The target was a MazZ domain-containing dATP/dGTP diphosphohydrolase from Actinomycetes: MSLQDVLAEVAEERARQDAKWGPQNHPDGTGMAYGLSAVPELDVDFAKQRCDAAFARGAGTWEHILYEEFCEAMAEDDPVRLRAELLQTAAVAVHWIEALDRRHASRQLAQQ

The starting design was a 91-residue minibinder: MKIKILKKSPNLIRVFAQFKTKGREVFAILALKKNSDGTFNVYLPRFLIIEPSNSERIINLGKVASAKTRKEGIKKLLETLEKVEEWVKEQ

Backbone model:
């Protein structure tokens, strides 16, 4: 499935969410005051070191990459920077879906 | 044990620690953070163990110590690292 096909499916999911809940406006909940830990920078540092170590030893995964992006977004106080981190997080998720699709297609061909 | 200071200010010290014991490699990131009342907390939300098998094991903790002064807090941060190292050796 191409990048554009995956993006279309994401748009379809967003449409279903709008149909179910209508317009929503929530506070961000990110940064020092709203993060998952008392020091969100520790979660970012941990995720980065874990990801770097995993790829250095040939054991890196999509989960390592996405978790690092998630932690960076959760630690961000500035709305402009938060927007950029969310775009990066979304792009990793889309890329991972594309990888799943390529893997599925390869398995179907090998079954012939 | 290798210790690297990631950030140092009156209100926050962030430390990366790395060591290897019994074929395991361990990464820990800790903070000493000043509270609004002037006391300090030591945070170690989690640490990573890389086993000889190349698998990961994550140990979740959180706030691990409190101190009345910055100097006492630094001592407790270092003591926490010693406790982690001893715990990993005994696994």
């Amino acid at each position: 499935m191409s990048l554009q096909d995956v993006l279309a499916e994401v748009a379809e999911e967003r449409a279903r969410q709008d149909a179910k809940w209508g317009p929503q406006n929530h506070p961000d909940g990110t940064g020092m005051a709203y993060g998952l830990s008392a020091v969100p920078e520790l979660d970012v540092d941990f995720a980065k070191q874990r990801c770097d170590a995993a790829f250095a030893r040939g054991a890196g995964t999509w989960e390592h990459i996405l978790y690092e992006e998630f932690c960076e977004a959760m630690a961000e106080d500035d709305p402009v920077r938060l927007r950029a981190e969310l775009l990066q997080t979304a792009a990793v998720a889309v890329h991972w879906i594309e990888a799943l699709d390529r893997r599925h297609a390869s398995r179907q061909l090998a079954q012939q | 044990m290798k210790i690297k200071i990631l950030k140092k200010s009156p209100n926050l010290i962030r430390v990366f620690a790395q060591f290897k014991t019994k074929g395991r490699e361990v990464f820990a990131i800790l903070a000493l953070k000043k509270n609004s009342d002037g006391t300090f907390n030591v945070y170690l939300p989690r640490f990573l163990i890389i086993e000889p098998s190349n698998s990961e094991r994550i140990i979740n903790l959180g706030k691990v110590a409190s101190a009345k002064t910055r100097k006492e807090g630094i001592k407790k941060l270092l003591e926490t690292l010693e406790k982690v190292e001893e715990w990993v050796k005994e696994q």

Let's begin with the site, a mostly helical stretch of the target against which the binder laid its strands. At one end, target Ala38, Val39 and Leu42 offered a hydrophobic patch beside acidic Glu41, Asp43 and Asp45. Target Phe46 and Gln49 occupied the middle, and target Arg50, Ala53, Arg57 and His64 formed the more basic far end. All the structures and binding outcomes we'll discuss came from computation, and none was measured.

## Variant 1

We start with p.Ala28Leu/p.Ile29Val/p.Arg46Gln. On the binder's strand 3, Ala28 had no lasting contact, while Ile29 rested against target Leu42, Asp45 and Phe46. On strand 5, Arg46 formed a salt bridge with target Asp43 and touched target Phe46.

The modelled interaction got stronger, and this became the parent sequence, the base for further edits. Val29 kept the same partners, while Gln46 kept target Phe46 but lost the salt bridge. That bridge was apparently dispensable, though the contacts don't explain the gain.

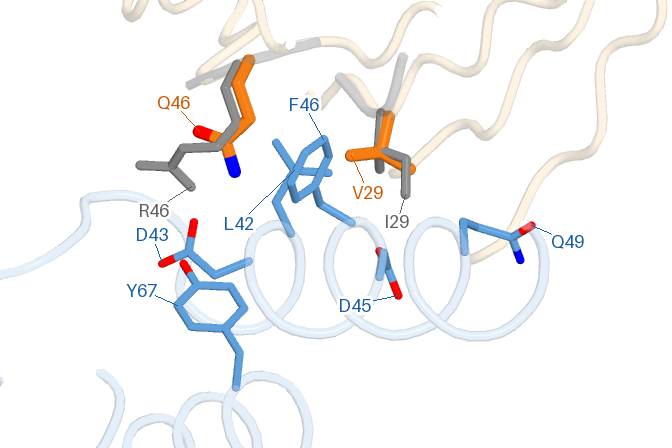
Here are p.Ile29Val/p.Arg46Gln near target Leu42, Asp43, Asp45 and Phe46, with old side chains gray, new ones orange and target residues blue. Only one of the repeated predictions is pictured each time, with dashes for its possible hydrogen bonds; only those that persist from model to model count as bonds in the text.

## Variant 2

Next came p.Val29Asn/p.Tyr43Arg/p.Glu56Gly. Val29 lay against target Leu42, Asp45 and Phe46, and Tyr43, on strand 4, covered target Ala38 and Val39. Glu56, on strand 6, made salt bridges to target Arg50 and Arg57 and a hydrogen bond to target His64.

This came out far behind in the prediction, with no reliable placement of the binder. Removing the carboxylate and putting polar groups against hydrophobic surface could both have contributed.

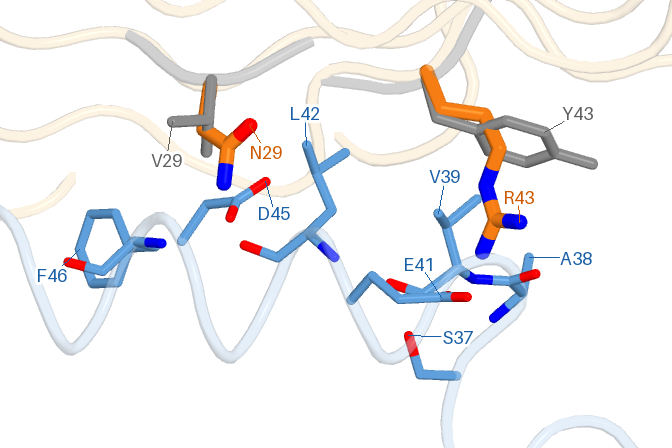
The edits p.Val29Asn/p.Tyr43Arg are overlaid on the parent's pose near target Ala38, Val39, Leu42 and Phe46.

## Variant 3

Now consider p.Leu30Ile/p.Lys33Arg/p.Glu56Thr. On strand 3, Leu30 grazed target Leu42, and Lys33 hydrogen-bonded to the backbone of target Ala38. Glu56 held target Arg50, Arg57 and His64.

The edits were predicted to impair binding severely, and the docking became uncertain. Since the first two were conservative, suspicion fell on threonine, which is shorter than glutamate and uncharged.

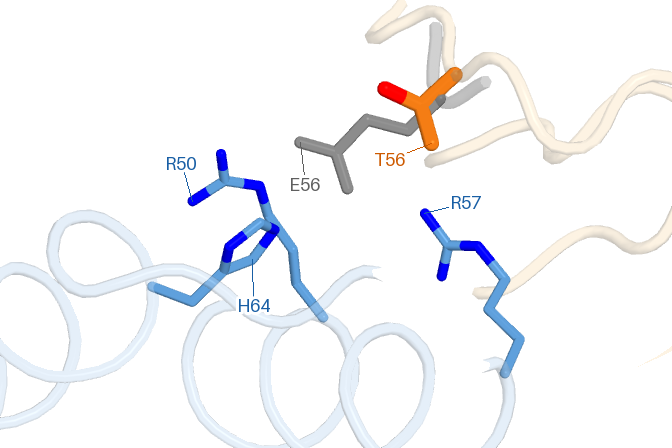
On the parent's pose, p.Glu56Thr appears with target Arg50, Arg57 and His64.

## Variant 4

In p.Leu6Val/p.Ile50Val/p.Glu56Lys, the edits spanned the sheet. Leu6, on strand 1, had touched target Asp45, and Ile50, on strand 5, had touched target Arg57, also a partner of binder Glu56.

The modelled interaction got much weaker, leaving no trustworthy complex. Lysine was probably repelled by the target's arginines, although the shorter valines may also have cost packing.

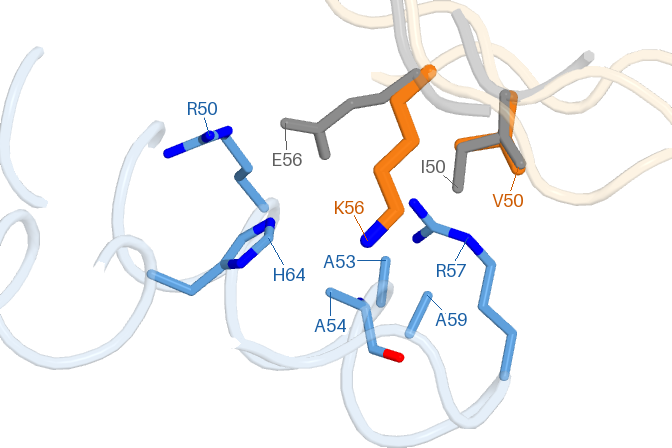
The edits p.Ile50Val/p.Glu56Lys are set on the parent's pose beside target Arg50, Arg57 and His64.

## Variant 5

Take p.Ala31Thr/p.Gln46Phe/p.Leu48Phe. Ala31, on strand 3, sat against target Val39 and Leu42. Binder Gln46 and Leu48 both met target Phe46, with Leu48 also reaching target Arg50.

This scored far below the parent sequence, and no dependable binding mode emerged. Three larger side chains may have crowded the interface.

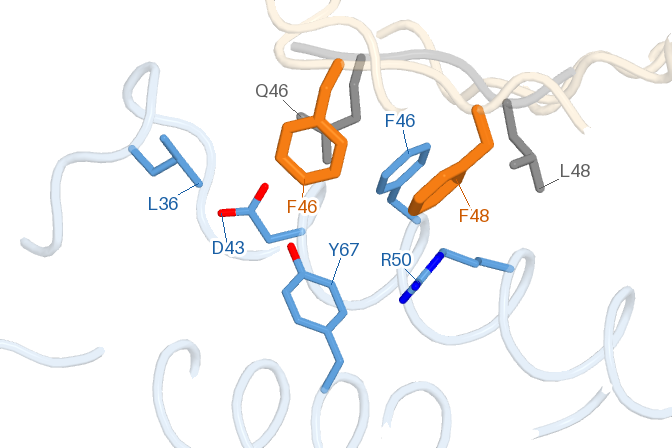
Binder edits p.Gln46Phe/p.Leu48Phe are shown with target Asp43, Phe46 and Arg50.

## Variant 6

With p.Arg14Ser/p.Val29Ala/p.Ala31Gly, three side chains shrank. Arg14, on strand 2, had touched target Glu41 and formed a salt bridge with target Asp45. Binder Val29 and Ala31 together had covered target Val39, Leu42, Asp45 and Phe46.

The result was expected to be a weaker binder. Ser14 and Gly31 only skimmed the target, and Ala29 retained just target Phe46. Losing the salt bridge was a plausible cause, though it wasn't tested alone.

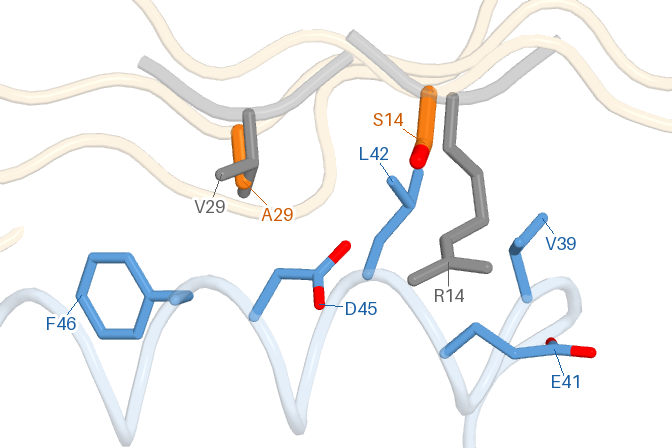
Here p.Arg14Ser/p.Val29Ala appear beside target Glu41, Leu42, Asp45 and Phe46.

## Variant 7

Then came p.Arg24Lys/p.Val29Phe/p.Ile50Asp. Arg24 had no regular partner, Val29 faced target Leu42, Asp45 and Phe46, and Ile50 leaned on target Arg57.

In the prediction, it came out behind. Asp50 gained a salt bridge to target Arg57, but Phe29 traded target Leu42 for Gln49, and binder Leu6, Phe16 and Phe27 each lost an earlier contact. The bulky ring probably disturbed its neighbours' fit.

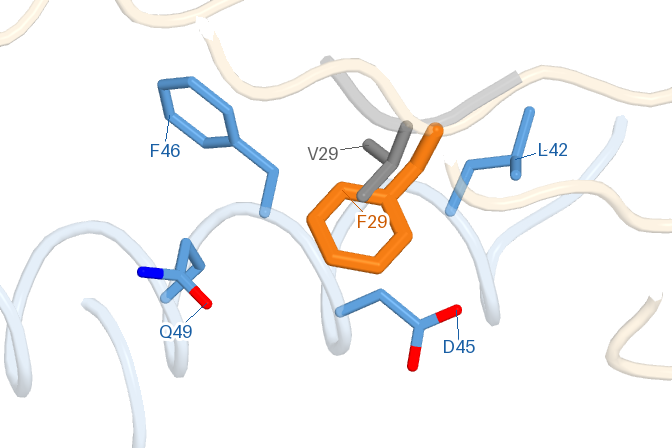
Target Leu42, Asp45, Phe46 and Gln49 are drawn around p.Val29Phe.

## Variant 8

The next combination was p.Phe16Ser/p.Val29Gly/p.Glu56His. Phe16, on strand 2, had touched target Gln49, Val29 had met target Leu42, Asp45 and Phe46, and Glu56 had paired with the target's arginines.

Predicted binding was badly impaired, with no convincing arrangement of the chains. Histidine cannot supply a negative charge, and stripping two hydrophobic side chains may have compounded that loss.

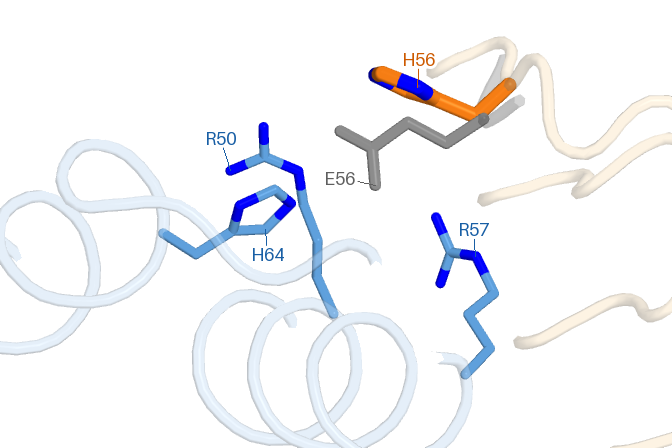
The edit p.Glu56His is superimposed on the parent's pose near target Arg50, Arg57 and His64.

## Variant 9

Three polar residues changed in p.Arg14Asn/p.Asn54Gln/p.Glu56Tyr. Arg14 had paired with target Asp45, and Glu56 with target Arg50 and Arg57. Asn54, on strand 6, had lain against target Arg57 and hydrogen-bonded to it.

The variant scored far below its parent and could not be placed with confidence. A likely reason was the removal of salt bridges at both ends of the site.

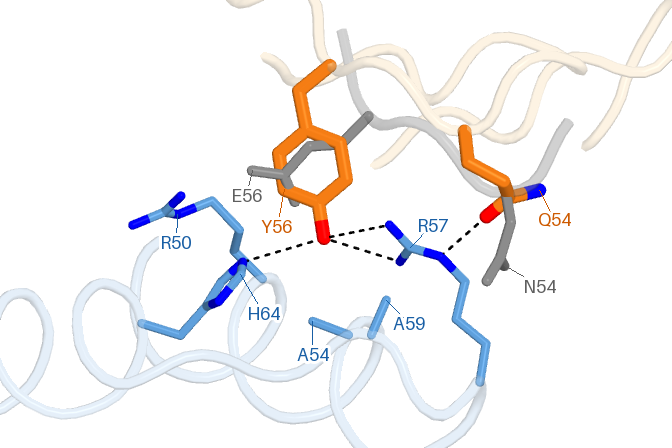
We see p.Asn54Gln/p.Glu56Tyr with target Arg50, Arg57 and His64.

## Variant 10

Now take p.Leu30Ala/p.Asn54Asp/p.Gly62Lys. Leu30 brushed target Leu42, Asn54 hydrogen-bonded to target Arg57, and Gly62, in a binder loop, had no stable contact.

The modelled interaction became far weaker. Despite its charge, Asp54 only grazed target Arg57, while contacts at the other two positions were unchanged. That hardly explains so large a drop; trimming Leu30 may have unsettled the binder's own packing.

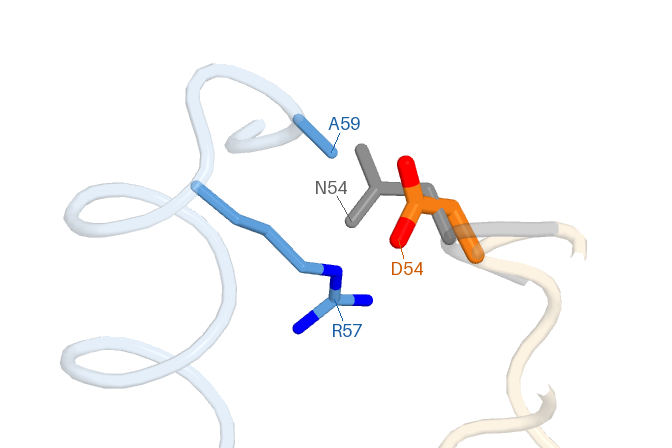
The edit p.Asn54Asp is shown beside target Arg57 and Ala59.

## Variant 11

Before p.Tyr43Arg/p.Leu48Phe/p.Asn54Met, Tyr43 covered target Ala38 and Val39, Leu48 met target Phe46 and Arg50, and Asn54 engaged target Arg57.

These edits were predicted to impair binding. Phe48 additionally reached target Gln49 and Ala53, and Met54 kept the backbone hydrogen bond. However, Arg43 lost target Val39, and binder Glu56 lost its bridge to target Arg57. Those losses seemingly outweighed the extra packing.

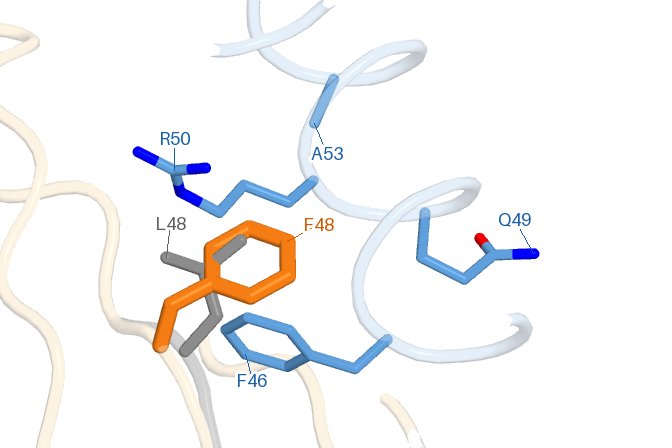
Target Phe46, Gln49, Arg50 and Ala53 accompany p.Leu48Phe.

## Variant 12

We turn to p.Leu6Phe/p.Val29Ile/p.Leu30Arg. Leu6 and Val29 both touched target Asp45, Val29 also met target Leu42 and Phe46, and Leu30 scarcely reached the target.

This was expected to be a much weaker binder, and its position was unresolved. Ile29 had fitted in the starting design, so the other edits were likelier causes. Side chains alternate along a strand, so Arg30 may have pushed a charge into the binder's interior.

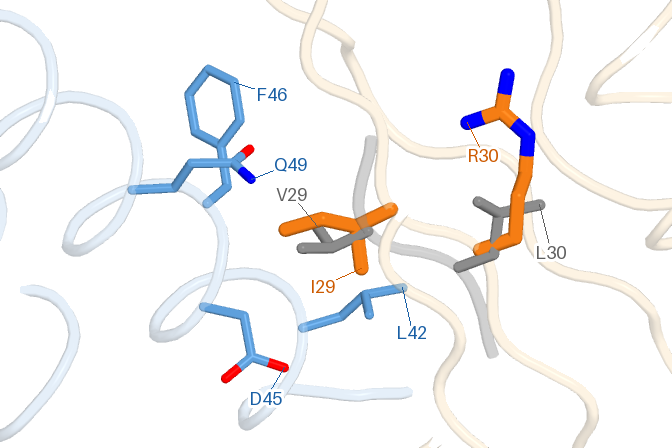
Here p.Val29Ile/p.Leu30Arg are drawn with target Leu42, Asp45, Phe46 and Gln49.

## Variant 13

Next was p.Val29Ala/p.Ala31Gly/p.Asn54Gly. Val29 had contacted target Leu42, Asp45 and Phe46, Ala31 target Val39 and Leu42, and Asn54 target Arg57.

It came out ahead in the prediction and became the parent sequence. Ala29 kept target Asp45 and Phe46, and both glycines made only glancing contact. Meanwhile, binder Arg14 regained target Leu42, and binder Lys33 regained target Val39, so smaller residues perhaps let the sheet settle closer. Variant 6 shared the first two edits, so the difference lay in keeping Arg14, introducing Gly54, or both.

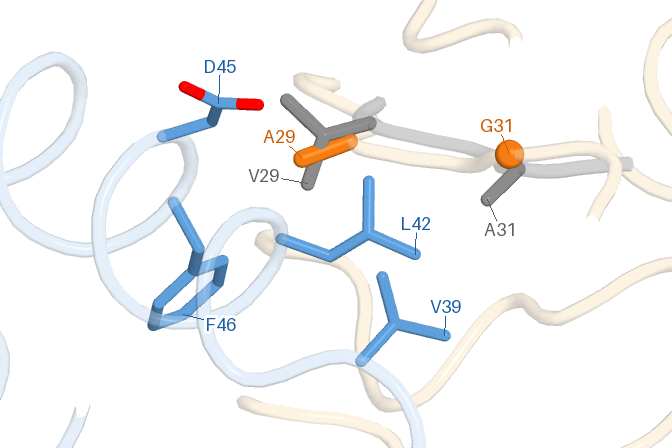
The edits p.Val29Ala/p.Ala31Gly appear with target Val39, Leu42, Asp45 and Phe46.

## Variant 14

That parent sequence received p.Arg14Gln/p.Phe27Thr/p.Glu56Tyr. Arg14 had bridged to target Asp45, Phe27 on strand 3 had covered target Gln49 and Ala53, and Glu56 had held target Arg50, Arg57 and His64.

The modelled interaction weakened sharply, and no credible complex formed. Losing both charges probably mattered, as might losing the ring between them.

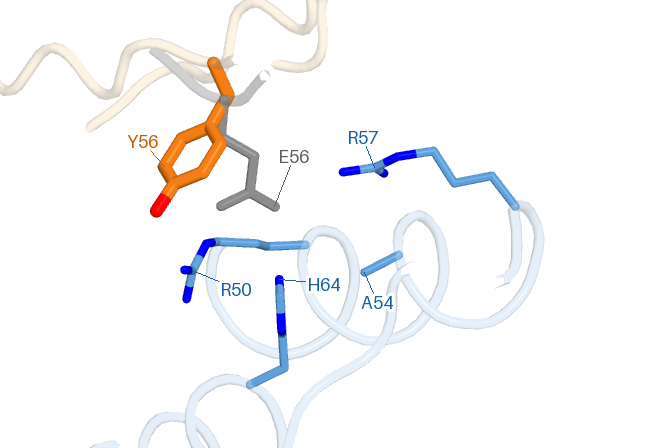
Laid onto the parent's pose, p.Glu56Tyr sits near target Arg50, Arg57 and His64.

## Variant 15

In p.Arg14Gln/p.Phe47His/p.Glu56Asn, amides replaced the binder's charged partners for target Asp45, Arg50 and Arg57. Phe47, on strand 5, had only brushed target Phe46.

The prediction put this far behind, without a reliable orientation. Binder Phe27 was intact this time, suggesting that neutral hydrogen-bonding groups couldn't stand in for the charges, though His47 may have contributed.

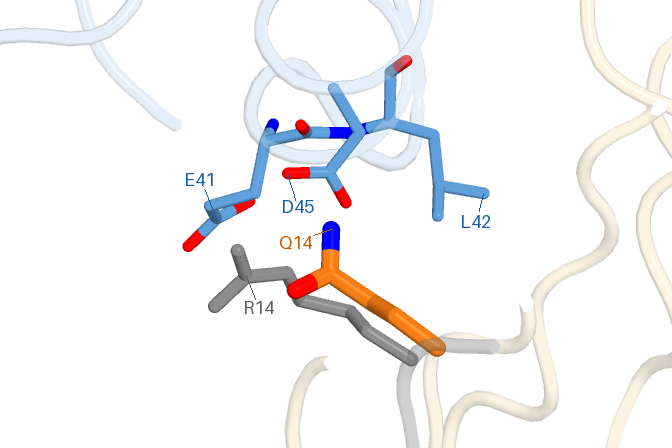
The edit p.Arg14Gln is placed on the parent's pose beside target Glu41, Leu42 and Asp45.

## Variant 16

Consider p.Leu6Lys/p.Phe16Leu/p.Ser53Asp. Leu6 had rested on target Asp45 and Phe16 on target Gln49, while the binder's loop residue Ser53 had no persistent partner.

The edits were predicted to improve binding, and this became the parent sequence. Leu16 now met target Asp45, while Lys6 and Asp53 had no lasting contacts. New hydrogen bonds joined binder Gln46 to target Asp43 and, through the backbone, binder Leu28 to target Gln49. These may have outweighed lost packing, including that of Ala29 on target Phe46, but no single edit can take the credit.

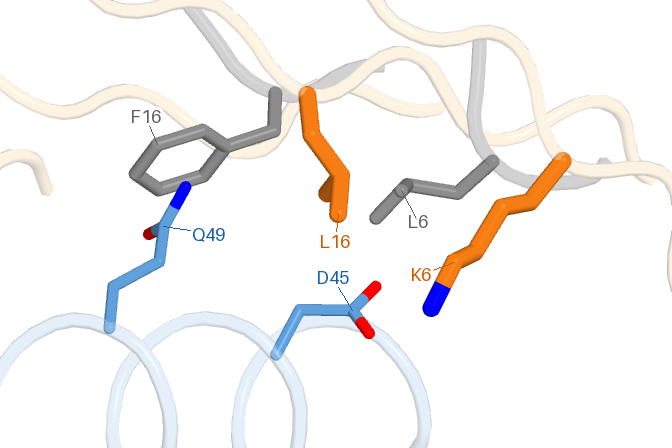
Target Asp45 and Gln49 are shown with p.Leu6Lys/p.Phe16Leu.

## Variant 17

Then came p.Phe27Tyr/p.Ser36Lys/p.Gln46Arg. Phe27 covered target Gln49 and Ala53, loop residue Ser36 had no regular contact, and Gln46 engaged target Asp43 and Phe46.

The variant scored about level with the parent sequence, which was retained. Tyr27 kept the same partners, Lys36 found none, and Arg46 restored the salt bridge to target Asp43. Either polar side chain seemed to serve at binder position 46.

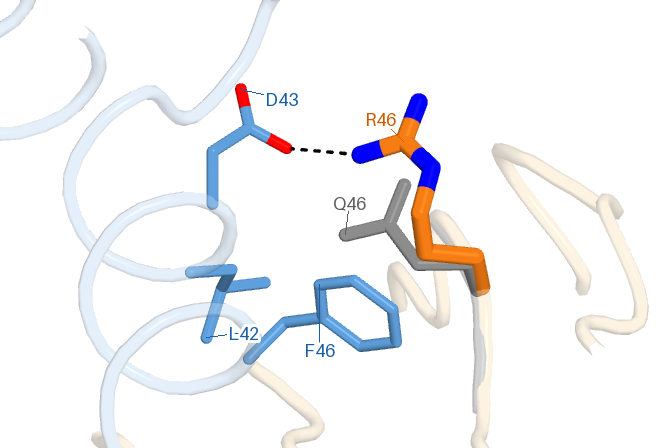
Here p.Gln46Arg appears with target Leu42, Asp43 and Phe46.

## Variant 18

Before p.Leu28Tyr/p.Phe47Leu/p.Ile50Asn, Leu28 made a backbone hydrogen bond with target Gln49, Phe47 grazed target Phe46, and Ile50 lay along target Arg57.

The modelled interaction got weaker. The edited positions kept their contacts, but binder Gln46 lost its bond to target Asp43, and Glu56 its bridge to target Arg57. Perhaps isoleucine had helped hold that arginine in place.

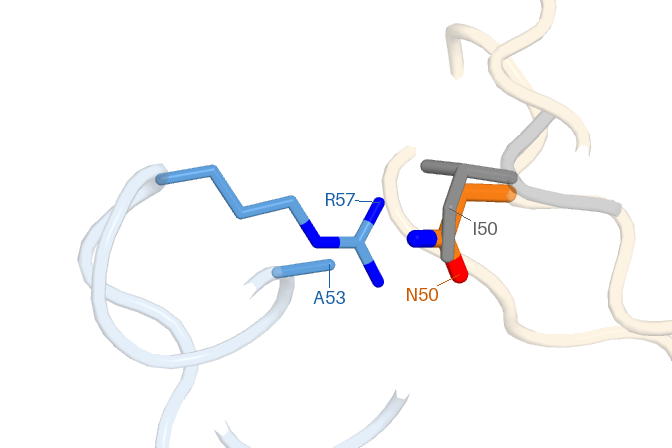
The edit p.Ile50Asn is drawn beside target Ala53 and Arg57.

## Variant 19

Now consider p.Leu16Val/p.Leu30Phe/p.Glu56Arg. Leu16 touched target Asp45, Leu30 skimmed target Leu42, and Glu56 engaged target Arg50, Arg57 and His64.

It was expected to be a far weaker binder, with no well-defined docking. Repulsion among arginines was a likely cause, although the other edits weren't tested separately.

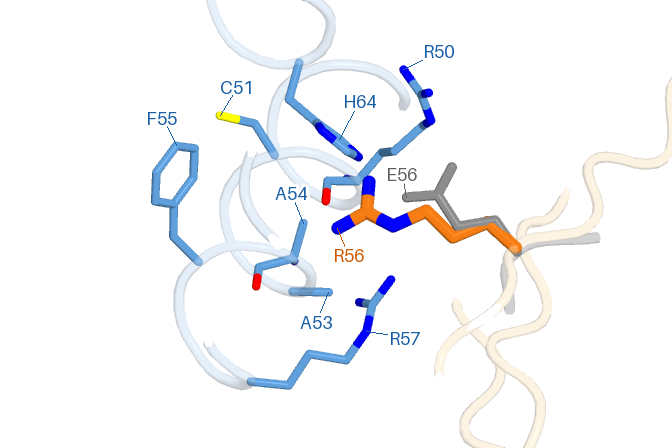
On the parent's pose, p.Glu56Arg is shown among target Arg50, Arg57 and His64.

## The design and the site

The best design was variant 16, which scored far above the start and had a confidently predicted interface. It carried p.Leu6Lys/p.Phe16Leu/p.Ala28Leu/p.Ile29Ala/p.Ala31Gly/p.Arg46Gln/p.Ser53Asp/p.Asn54Gly.

Its sequence was: MKIKIKKKSPNLIRVLAQFKTKGREVFLALGLKKNSDGTFNVYLPQFLIIEPDGSERIINLGKVASAKTRKEGIKKLLETLEKVEEWVKEQ

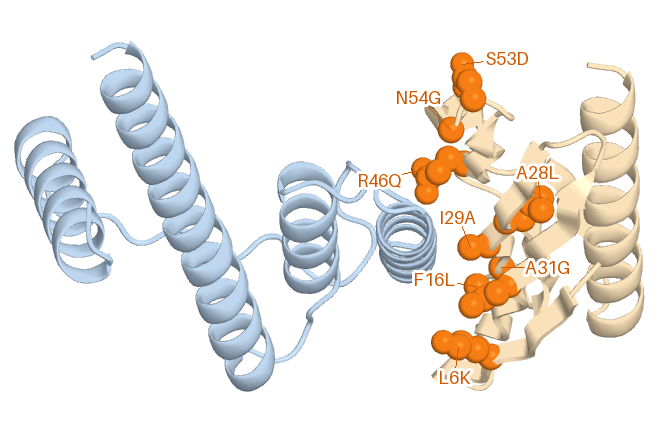
The whole complex shows the target in pale blue and the binder in pale orange, with side chains changed from the start as orange spheres.

So what did this target want? The predictions favored complementary charges at both ends: binder Glu56 against target Arg50, Arg57 and His64, and binder Arg14 against target Asp45. Every variant replacing either came out behind, though always with other edits present.

They also favored hydrophobic cover: binder Tyr43 on target Ala38 and Val39, Pro45 on target Leu42, an aromatic residue at 27 on target Gln49 and Ala53, Leu48 on target Arg50, Ile50 on target Arg57, and Ile58 on target Phe46. Small residues suited binder positions 29, 31 and 54 in combination, and either glutamine or arginine suited 46.

On the binder, the predictions argued against neutral or positive residues at 56, losing the charge at 14, phenylalanine at 29 or 48, polar residues at 50, and replacing Leu30, however little it touched the target.